# Mutational analysis of a minibinder against a BON domain-containing protein

The site on this BON domain-containing protein posed a mixed chemical problem. An exposed strand offered backbone hydrogen bonds, while the neighbouring helix and loop interspersed hydrophobic side chains with carboxylates, which are costly to remove from water.

Target sequence: MTHTHHQFFSAKRRAKTLIGLALVAMISACSSGVERRSLGTVIDDQTSEIRILDTLFDQPEFDERDHIKVETHNQTMLLAGEVSSAEKKALATRLASELKTVARVVNELAVMPAVETSGELSNSYITSKVNTRLLFSNPIEGSDTGRLKVITARRTVYLMGSVTRAEGEAVAEVVRRTRGVEKVVKVFDYIE

Starting 63-residue minibinder: MSDYILQILPRGLTLDEARAEVRRFADEHPEYTEVEERPGPNGRYRIILRSANQPVHFFLRLR

Here is the predicted structure of the unmutated complex.
């Protein structure tokens, strides 16, 4: 039992194998034709997300009081959620910035106790409403697919994706009008 | 698209207690339909809940 599980999980080469499986899944998702990032960048974004989760967990400072959401798009890594101290917030930024595949860290972690289960259900509900509204309003071409990433924490919606400035404003306006959204933070990679 | 959530379980849980916590979370979030467990070195352990798009990584220190 332990020997078999160590082979499966503890081997760093097997983590690279899981990254390879994620590659295949991303290729399938890209069949929709709306992905603006190169395949290499998509892989690097996913790899950096896996790496930061492991890196944060390796730090003894982080515990059950901390709740961190990670999303990476085009080498910009967003950290959202809650940590129990300013020192943890700074540490998370430093560790994320040390990843070779991360060019920019946007740290939106609040210094406070993590939200309870009911708060996370509310975040999920807001994310679902935003995605539905973007799907039906269709403020930009491709808004109904993987071109946009929507992350919610504490009634703040963070928007990521590769968009023009006009496109980003159109998306933000739809999100701003969604019930339950208190704040919109644009974390776009602007293209022209 | 996926966002990765780091959730650290309280210290002092047995593995069975951690499994129970994750099952309670999964019962409240029916979108999570798959579970994977990954033992790690030095008493570290990870339980991963997967939806179509959003894995949650529950991190556990068994000591």

All structures and outcomes described here were computational predictions, and none was tested experimentally.

In the starting model, the binder's first strand paired with the target strand spanning Ile68 to Glu71. Its third and fourth strands faced the target helix bearing Leu53, Asp54, Phe57 and Asp58. Each trial mutated the current lead, initially the starting design, and was judged against it.

## Trial 1: I8L

Binder Ile8, in the first strand, lay against target Phe57, Phe62, Asp63 and Glu64. The binder carrying I8L was predicted to underperform the current lead and was set aside. It could not be placed reliably on the target. Because leucine matches isoleucine in size and is similarly hydrophobic, the result suggested a sensitivity to shape.

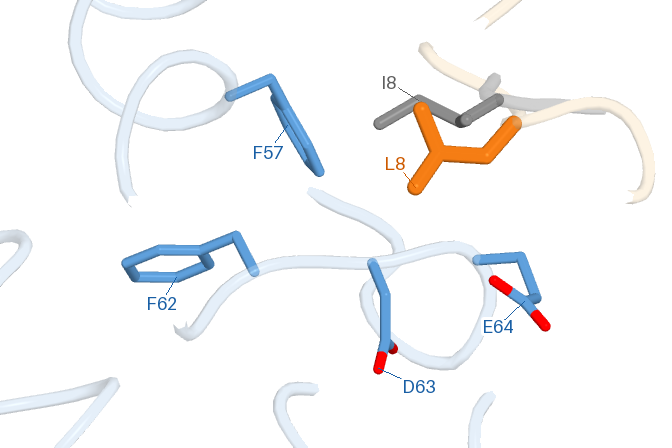
I8L near target Phe57, Phe62, Asp63 and Glu64, with the old side chain in gray, the new one in orange and target residues in blue. Each close-up shows one of several predicted models, with close polar atoms joined by dashes; the discussion ignores those that don't recur across predictions.

## Trial 2: E28R and L60Q

Binder Glu28, in the first helix, grazed target Leu121, and binder Leu60, in the fourth strand, grazed target Phe57. The double variant was modelled as a worse binder than the current lead and was dropped. Its binding geometry was uncertain. Replacing a hydrophobic strand residue may have disturbed the binder's own packing, but the two effects could not be separated.

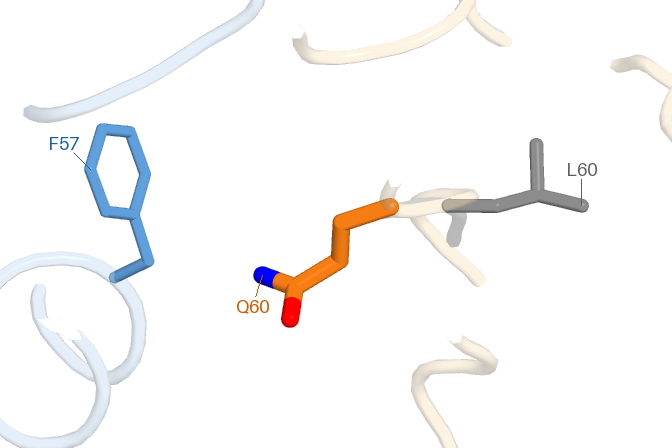
L60Q with target Phe57.

## Trial 3: E28A

Binder Glu28, with its marginal contact to target Leu121, was next mutated alone. E28A left the predicted affinity about the same and was not carried forward. Ala28 still skimmed Leu121, but the binder shifted. Among other changes, binder Arg44 and Arg61 gained salt bridges to target Asp54 and Asp58, respectively, while binder Ile8 lost contact with target Glu64. The carboxylate at position 28 appeared dispensable.

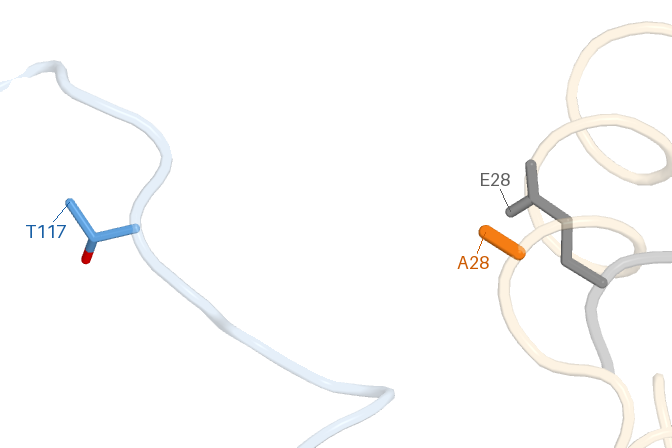
E28A with target Thr117.

## Trial 4: I8V

I8V shortened the binder side chain that met target Phe57 and the loop from Phe62 to Glu64. The modelled complex appeared less stable than that of the current lead, so Ile8 stayed. No dependable arrangement emerged. Valine preserves β-branching and leucine preserves volume, so the two trials together implied that neither property sufficed alone.

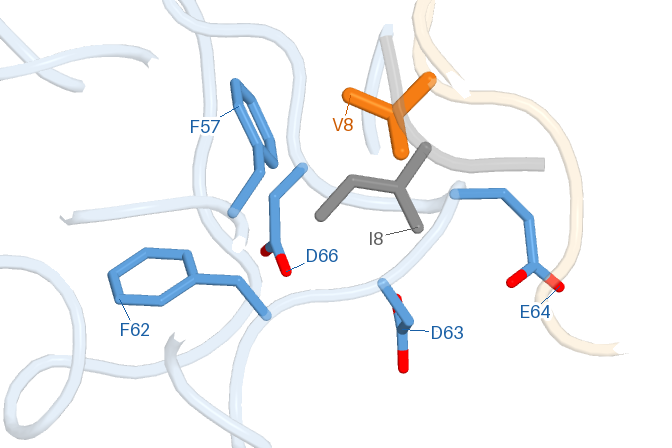
I8V with target Phe57, Phe62, Asp63, Glu64 and Asp66.

## Trial 5: D3S and R44F

Binder Asp3, in the first strand, made a backbone hydrogen bond to target Glu71, close to its like charge. Binder Arg44, in the third strand, rested on target Phe57 and formed a salt bridge with Asp58. With both mutations, the binder was expected to bind less tightly, and neither was kept. The new contacts were unresolved. Losing the salt bridge may have outweighed any relief of repulsion, although neither mutation was tested alone.

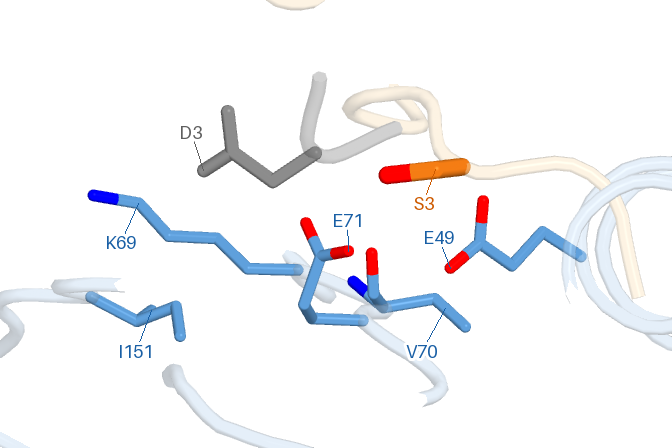
D3S, with the variant laid onto the earlier design's pose, near target Glu49, Lys69, Val70, Glu71 and Ile151.

## Trial 6: P10H

Binder Pro10, in the loop after the first strand, touched target Glu64. The P10H binder fell short of the current lead in predicted binding and was discarded. Its position on the target was poorly defined. Proline restricts the backbone, and histidine may have loosened this end of the paired strand.

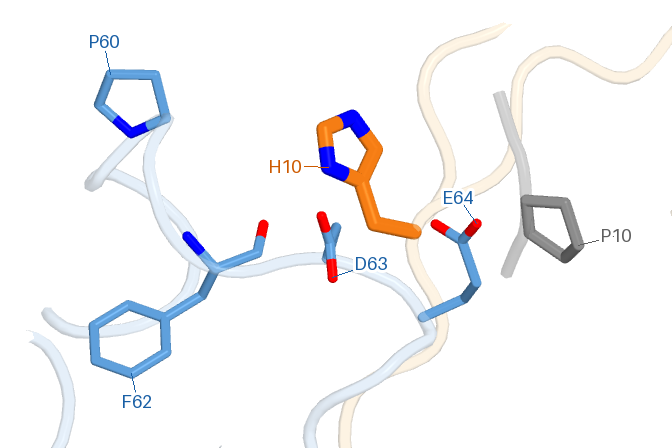
P10H, superposed on the earlier design's pose, near target Pro60, Phe62, Asp63 and Glu64.

## Trial 7: R46M

Binder Arg46, in the third strand, formed a salt bridge with target Asp54. The R46M variant was predicted to be a poorer binder, and arginine was retained. No trustworthy pose was obtained. Methionine is long but uncharged, so it plausibly deprived Asp54 of a polar partner.

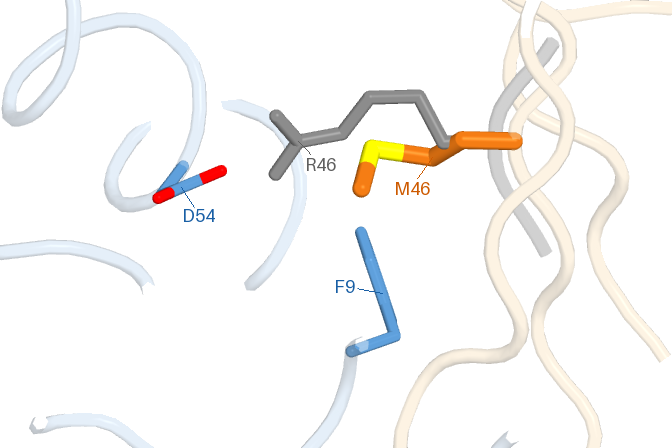
R46M, superposed on the earlier design's pose, with target Phe9 and Asp54.

## Trial 8: R11H

Binder Arg11, a loop residue, made only glancing contact with target Pro60 and Glu64. R11H decreased the computed affinity and was not adopted. The variant's placement was uncertain, and the sparse original contacts did not explain the result. A loss of longer-range attraction to the acidic target loop was one possibility.

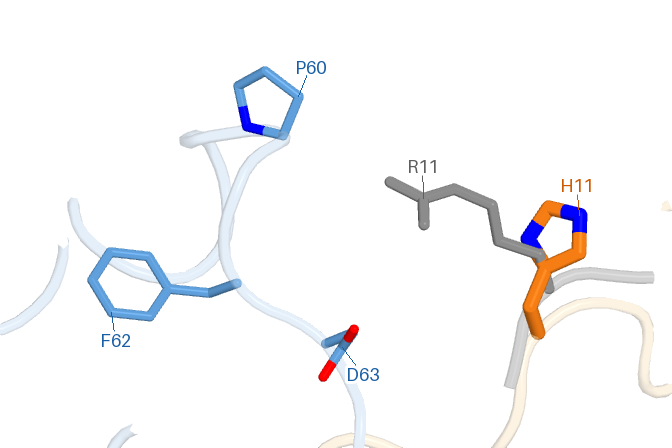
R11H with target Pro60, Phe62 and Asp63.

## Trial 9: Y4R

Binder Tyr4, in the first strand, lay across target Glu49, Ile50 and Leu53, and its backbone paired with that of target Val70. Carrying Y4R, the modelled complex appeared more stable, and this variant became the current lead. Arg4 preserved those contacts and added a salt bridge to Glu49. The pose shifted, bringing binder Asp3 against target Ile151 and removing a hydrogen bond from binder Arg61 to the target Phe62 backbone. Arginine probably suited the position because its aliphatic stem covered nonpolar surface while its tip met a carboxylate.

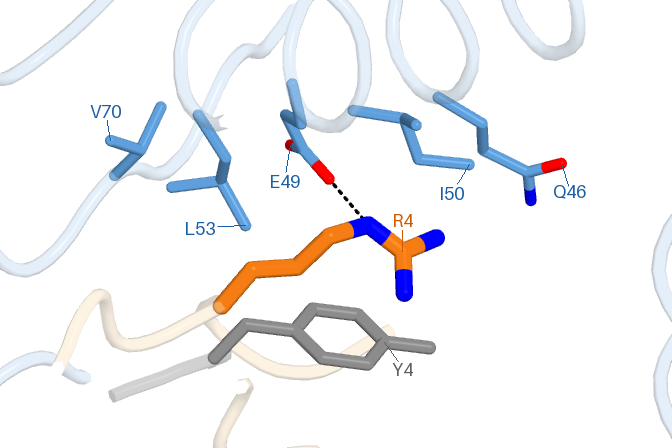
Y4R with target Gln46, Glu49, Ile50, Leu53 and Val70.

## Trial 10: F59Y

Binder Phe59, in the fourth strand, covered target Leu53 and Phe57. With F59Y, the binder was expected to bind far more tightly, and the mutation joined Y4R in the current lead. Tyr59 retained the ring contacts, packed against target Asp54 and hydrogen-bonded to both its side chain and its backbone. As the pose adjusted, binder Gln7 and Asn53 gained hydrogen bonds to the target's Glu64 backbone and Ser128, respectively, and binder Pro10 left Glu64. The added hydroxyl likely satisfied polar groups beside the hydrophobic patch at no cost to aromatic packing.

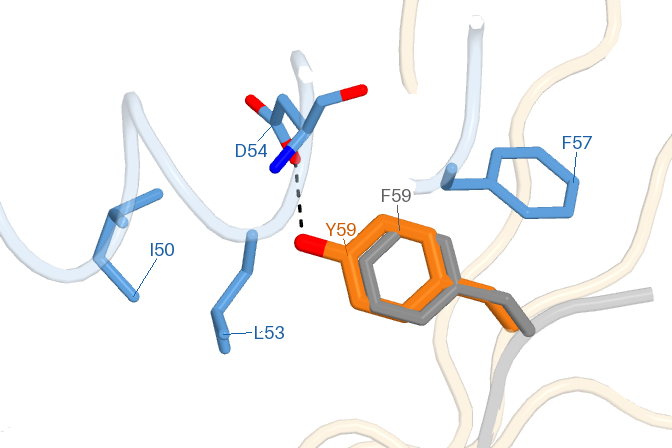
F59Y with target Ile50, Leu53, Asp54 and Phe57.

## Trial 11: R61K

In the current lead, binder Arg61 of the fourth strand leaned on target Phe57 and formed a salt bridge with Asp58. The R61K binder was predicted to underperform by a wide margin and was rejected. No reliable binding mode was found. Since the charge was conserved, the flat guanidinium group, with its broader packing surface and hydrogen-bonding reach, probably mattered.

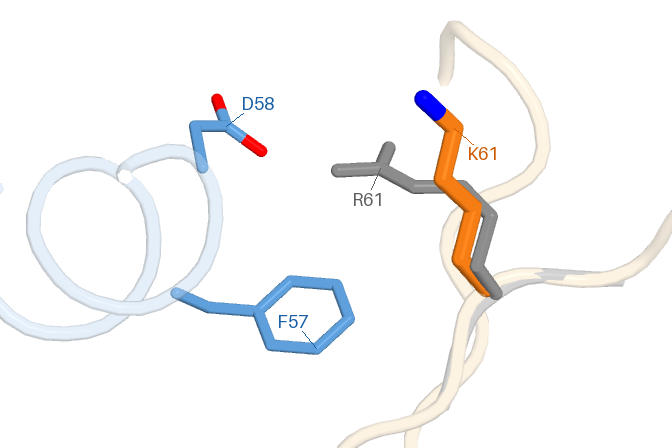
R61K, superposed on the earlier design's pose, with target Phe57 and Asp58.

## Trial 12: Q7R

Binder Gln7, in the first strand, hydrogen-bonded to target His67 and to the backbone of target Glu64. The Q7R variant was modelled as a better binder and became the current lead. Arg7 kept a hydrogen bond to His67 and also packed against it, whereas the Glu64 bond and that between binder Asn53 and target Ser128 disappeared. The added packing, perhaps aided by positive charge near an acidic loop, seemed to outweigh these losses.

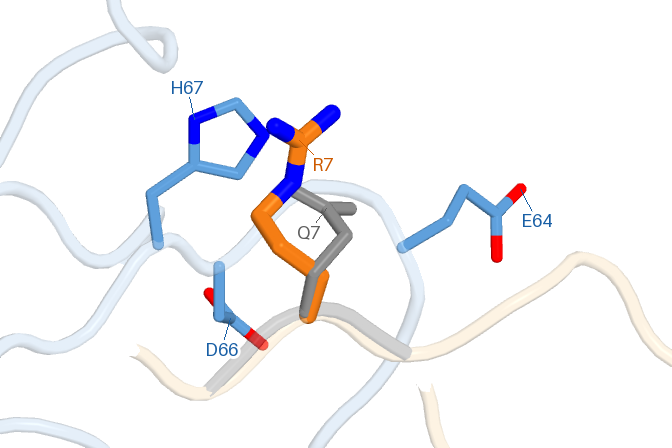
Q7R with target Glu64, Asp66 and His67.

## Trial 13: Y59R

Binder Tyr59 spanned target Leu53, Asp54 and Phe57 and hydrogen-bonded to Asp54. Y59R sharply decreased the predicted affinity, so tyrosine remained. Arg59 formed a salt bridge with Asp54 and touched Phe57, but no longer covered Leu53. Binder Arg44 and Arg61 also lost their respective salt bridges to target Asp54 and Asp58. Another arginine here apparently competed with its neighbours while sacrificing the ring's packing.

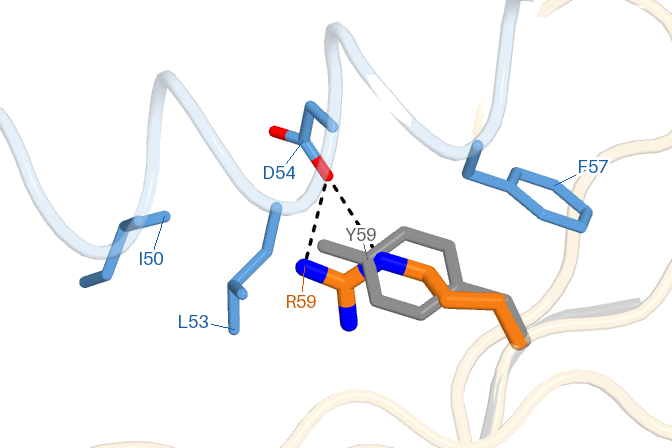
Y59R with target Ile50, Leu53, Asp54 and Phe57.

## Trial 14: L6Y and H29N

Binder Leu6, in the first strand, nestled against target Leu56 and Ile68 and paired with the Ile68 backbone. Binder His29, in a loop, contacted target Leu121. With both mutations, the modelled complex appeared much less stable, and the pair was discarded. The interface could not be defined. Tyrosine may have been too bulky and polar for this aliphatic recess, but a contribution from H29N could not be excluded.

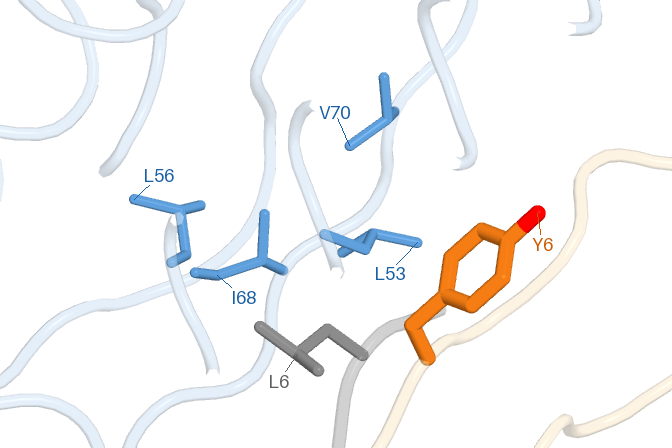
L6Y with target Leu53, Leu56, Ile68 and Val70.

## Trial 15: R44Q

By this stage, binder Arg44 lay against target Asp54 and Phe57 and formed salt bridges with both Asp54 and Asp58. With R44Q, the binder was expected to bind far less tightly, and the current lead stood. Gln44 kept only the Phe57 contact. Binder Arg61 also exchanged its salt bridge to Asp58 for a hydrogen bond to the Phe57 backbone. A shorter, neutral amide seemed unable to serve this pair of carboxylates.

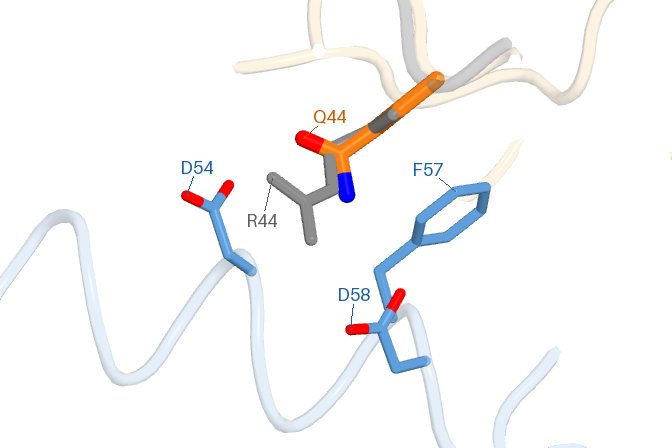
R44Q, with the old binder laid onto the new pose, near target Asp54, Phe57 and Asp58.

## Trial 16: L6I

L6I moved the branch point of the binder side chain that met target Leu56 and Ile68. This binder fell far below the current lead in predicted binding and was not kept. Ile6 maintained both packing and backbone pairing with Ile68, but contacted target Leu53 and Phe57 in place of Leu56. Reaching Leu56 therefore seemed important, and appeared to depend on leucine's shape.

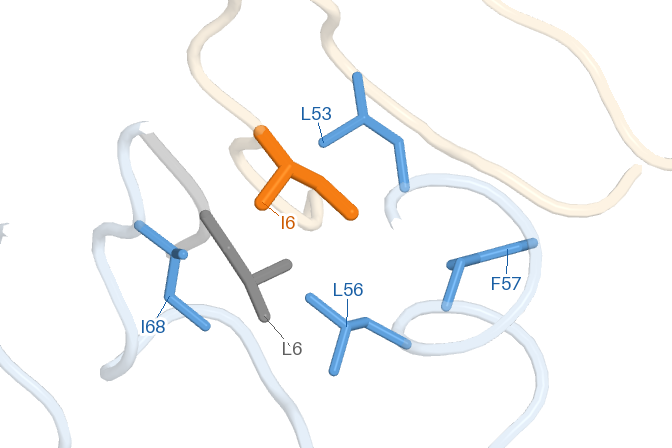
L6I with target Leu53, Leu56, Phe57 and Ile68.

## Trial 17: R38E and P55E

Neither binder Arg38, in the second strand, nor binder Pro55, in the fourth, made persistent contact with the target. The double variant was predicted to be a better binder and became the current lead. Neither glutamate engaged the target consistently, and binder Arg4 lost its packing against target Glu49 while keeping the salt bridge. The contacts did not explain the gain, which could not be assigned to either mutation.

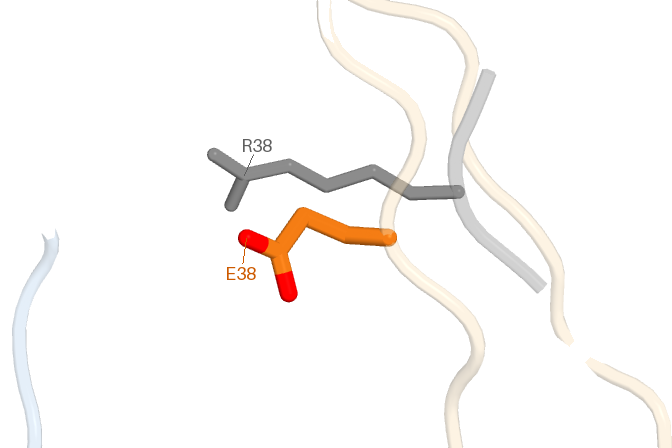
R38E, with no target residue close enough to be drawn.

## The final design

The best design combined Y4R, Q7R, R38E, P55E and F59Y. It had a confidently modelled interface and was predicted to bind far better than the starting design.

Final sequence: MSDRILRILPRGLTLDEARAEVRRFADEHPEYTEVEEEPGPNGRYRIILRSANQEVHFYLRLR

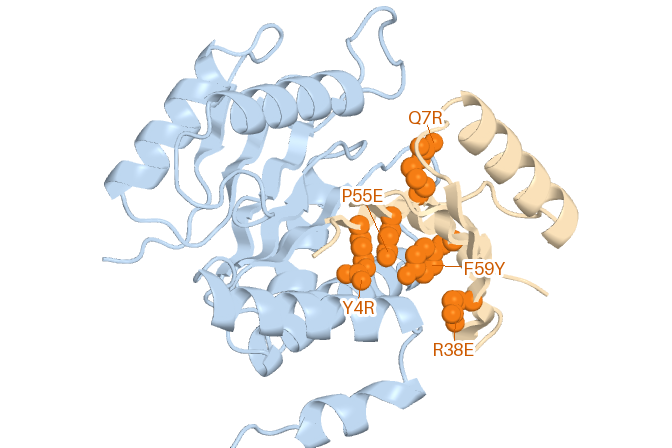
The whole final complex, with the target in pale blue, the binder in pale orange and side chains that differ from the start as orange spheres.

## What the predictions favored

The predictions favored a first strand paired with the backbone of target Ile68 and Val70 and bearing precisely shaped aliphatic side chains. Binder Leu6 reached target Leu56 and Ile68, and binder Ile8 fitted against target Phe57 and Phe62. Arginine was preferred at binder positions 4 and 7, where it engaged target Glu49 and His67, respectively.

Across the target helix, the favored side chains combined nonpolar packing with a polar tip. Binder Tyr59, which gave the largest predicted gain, covered target Leu53 and Phe57 while hydrogen-bonding to Asp54. Binder Arg44 and Arg61 both rested on Phe57 and paired with Asp58, and Arg44 also reached Asp54.

The predictions argued against seemingly conservative swaps at binder positions 6, 8 and 61, against neutralizing Arg44, and against trading the ring at position 59 for more positive charge. Binder Pro10, Arg11 and Arg46 were also preferred to the replacements tried in the starting design. Added positive charge was favored where it preserved or extended the existing packing.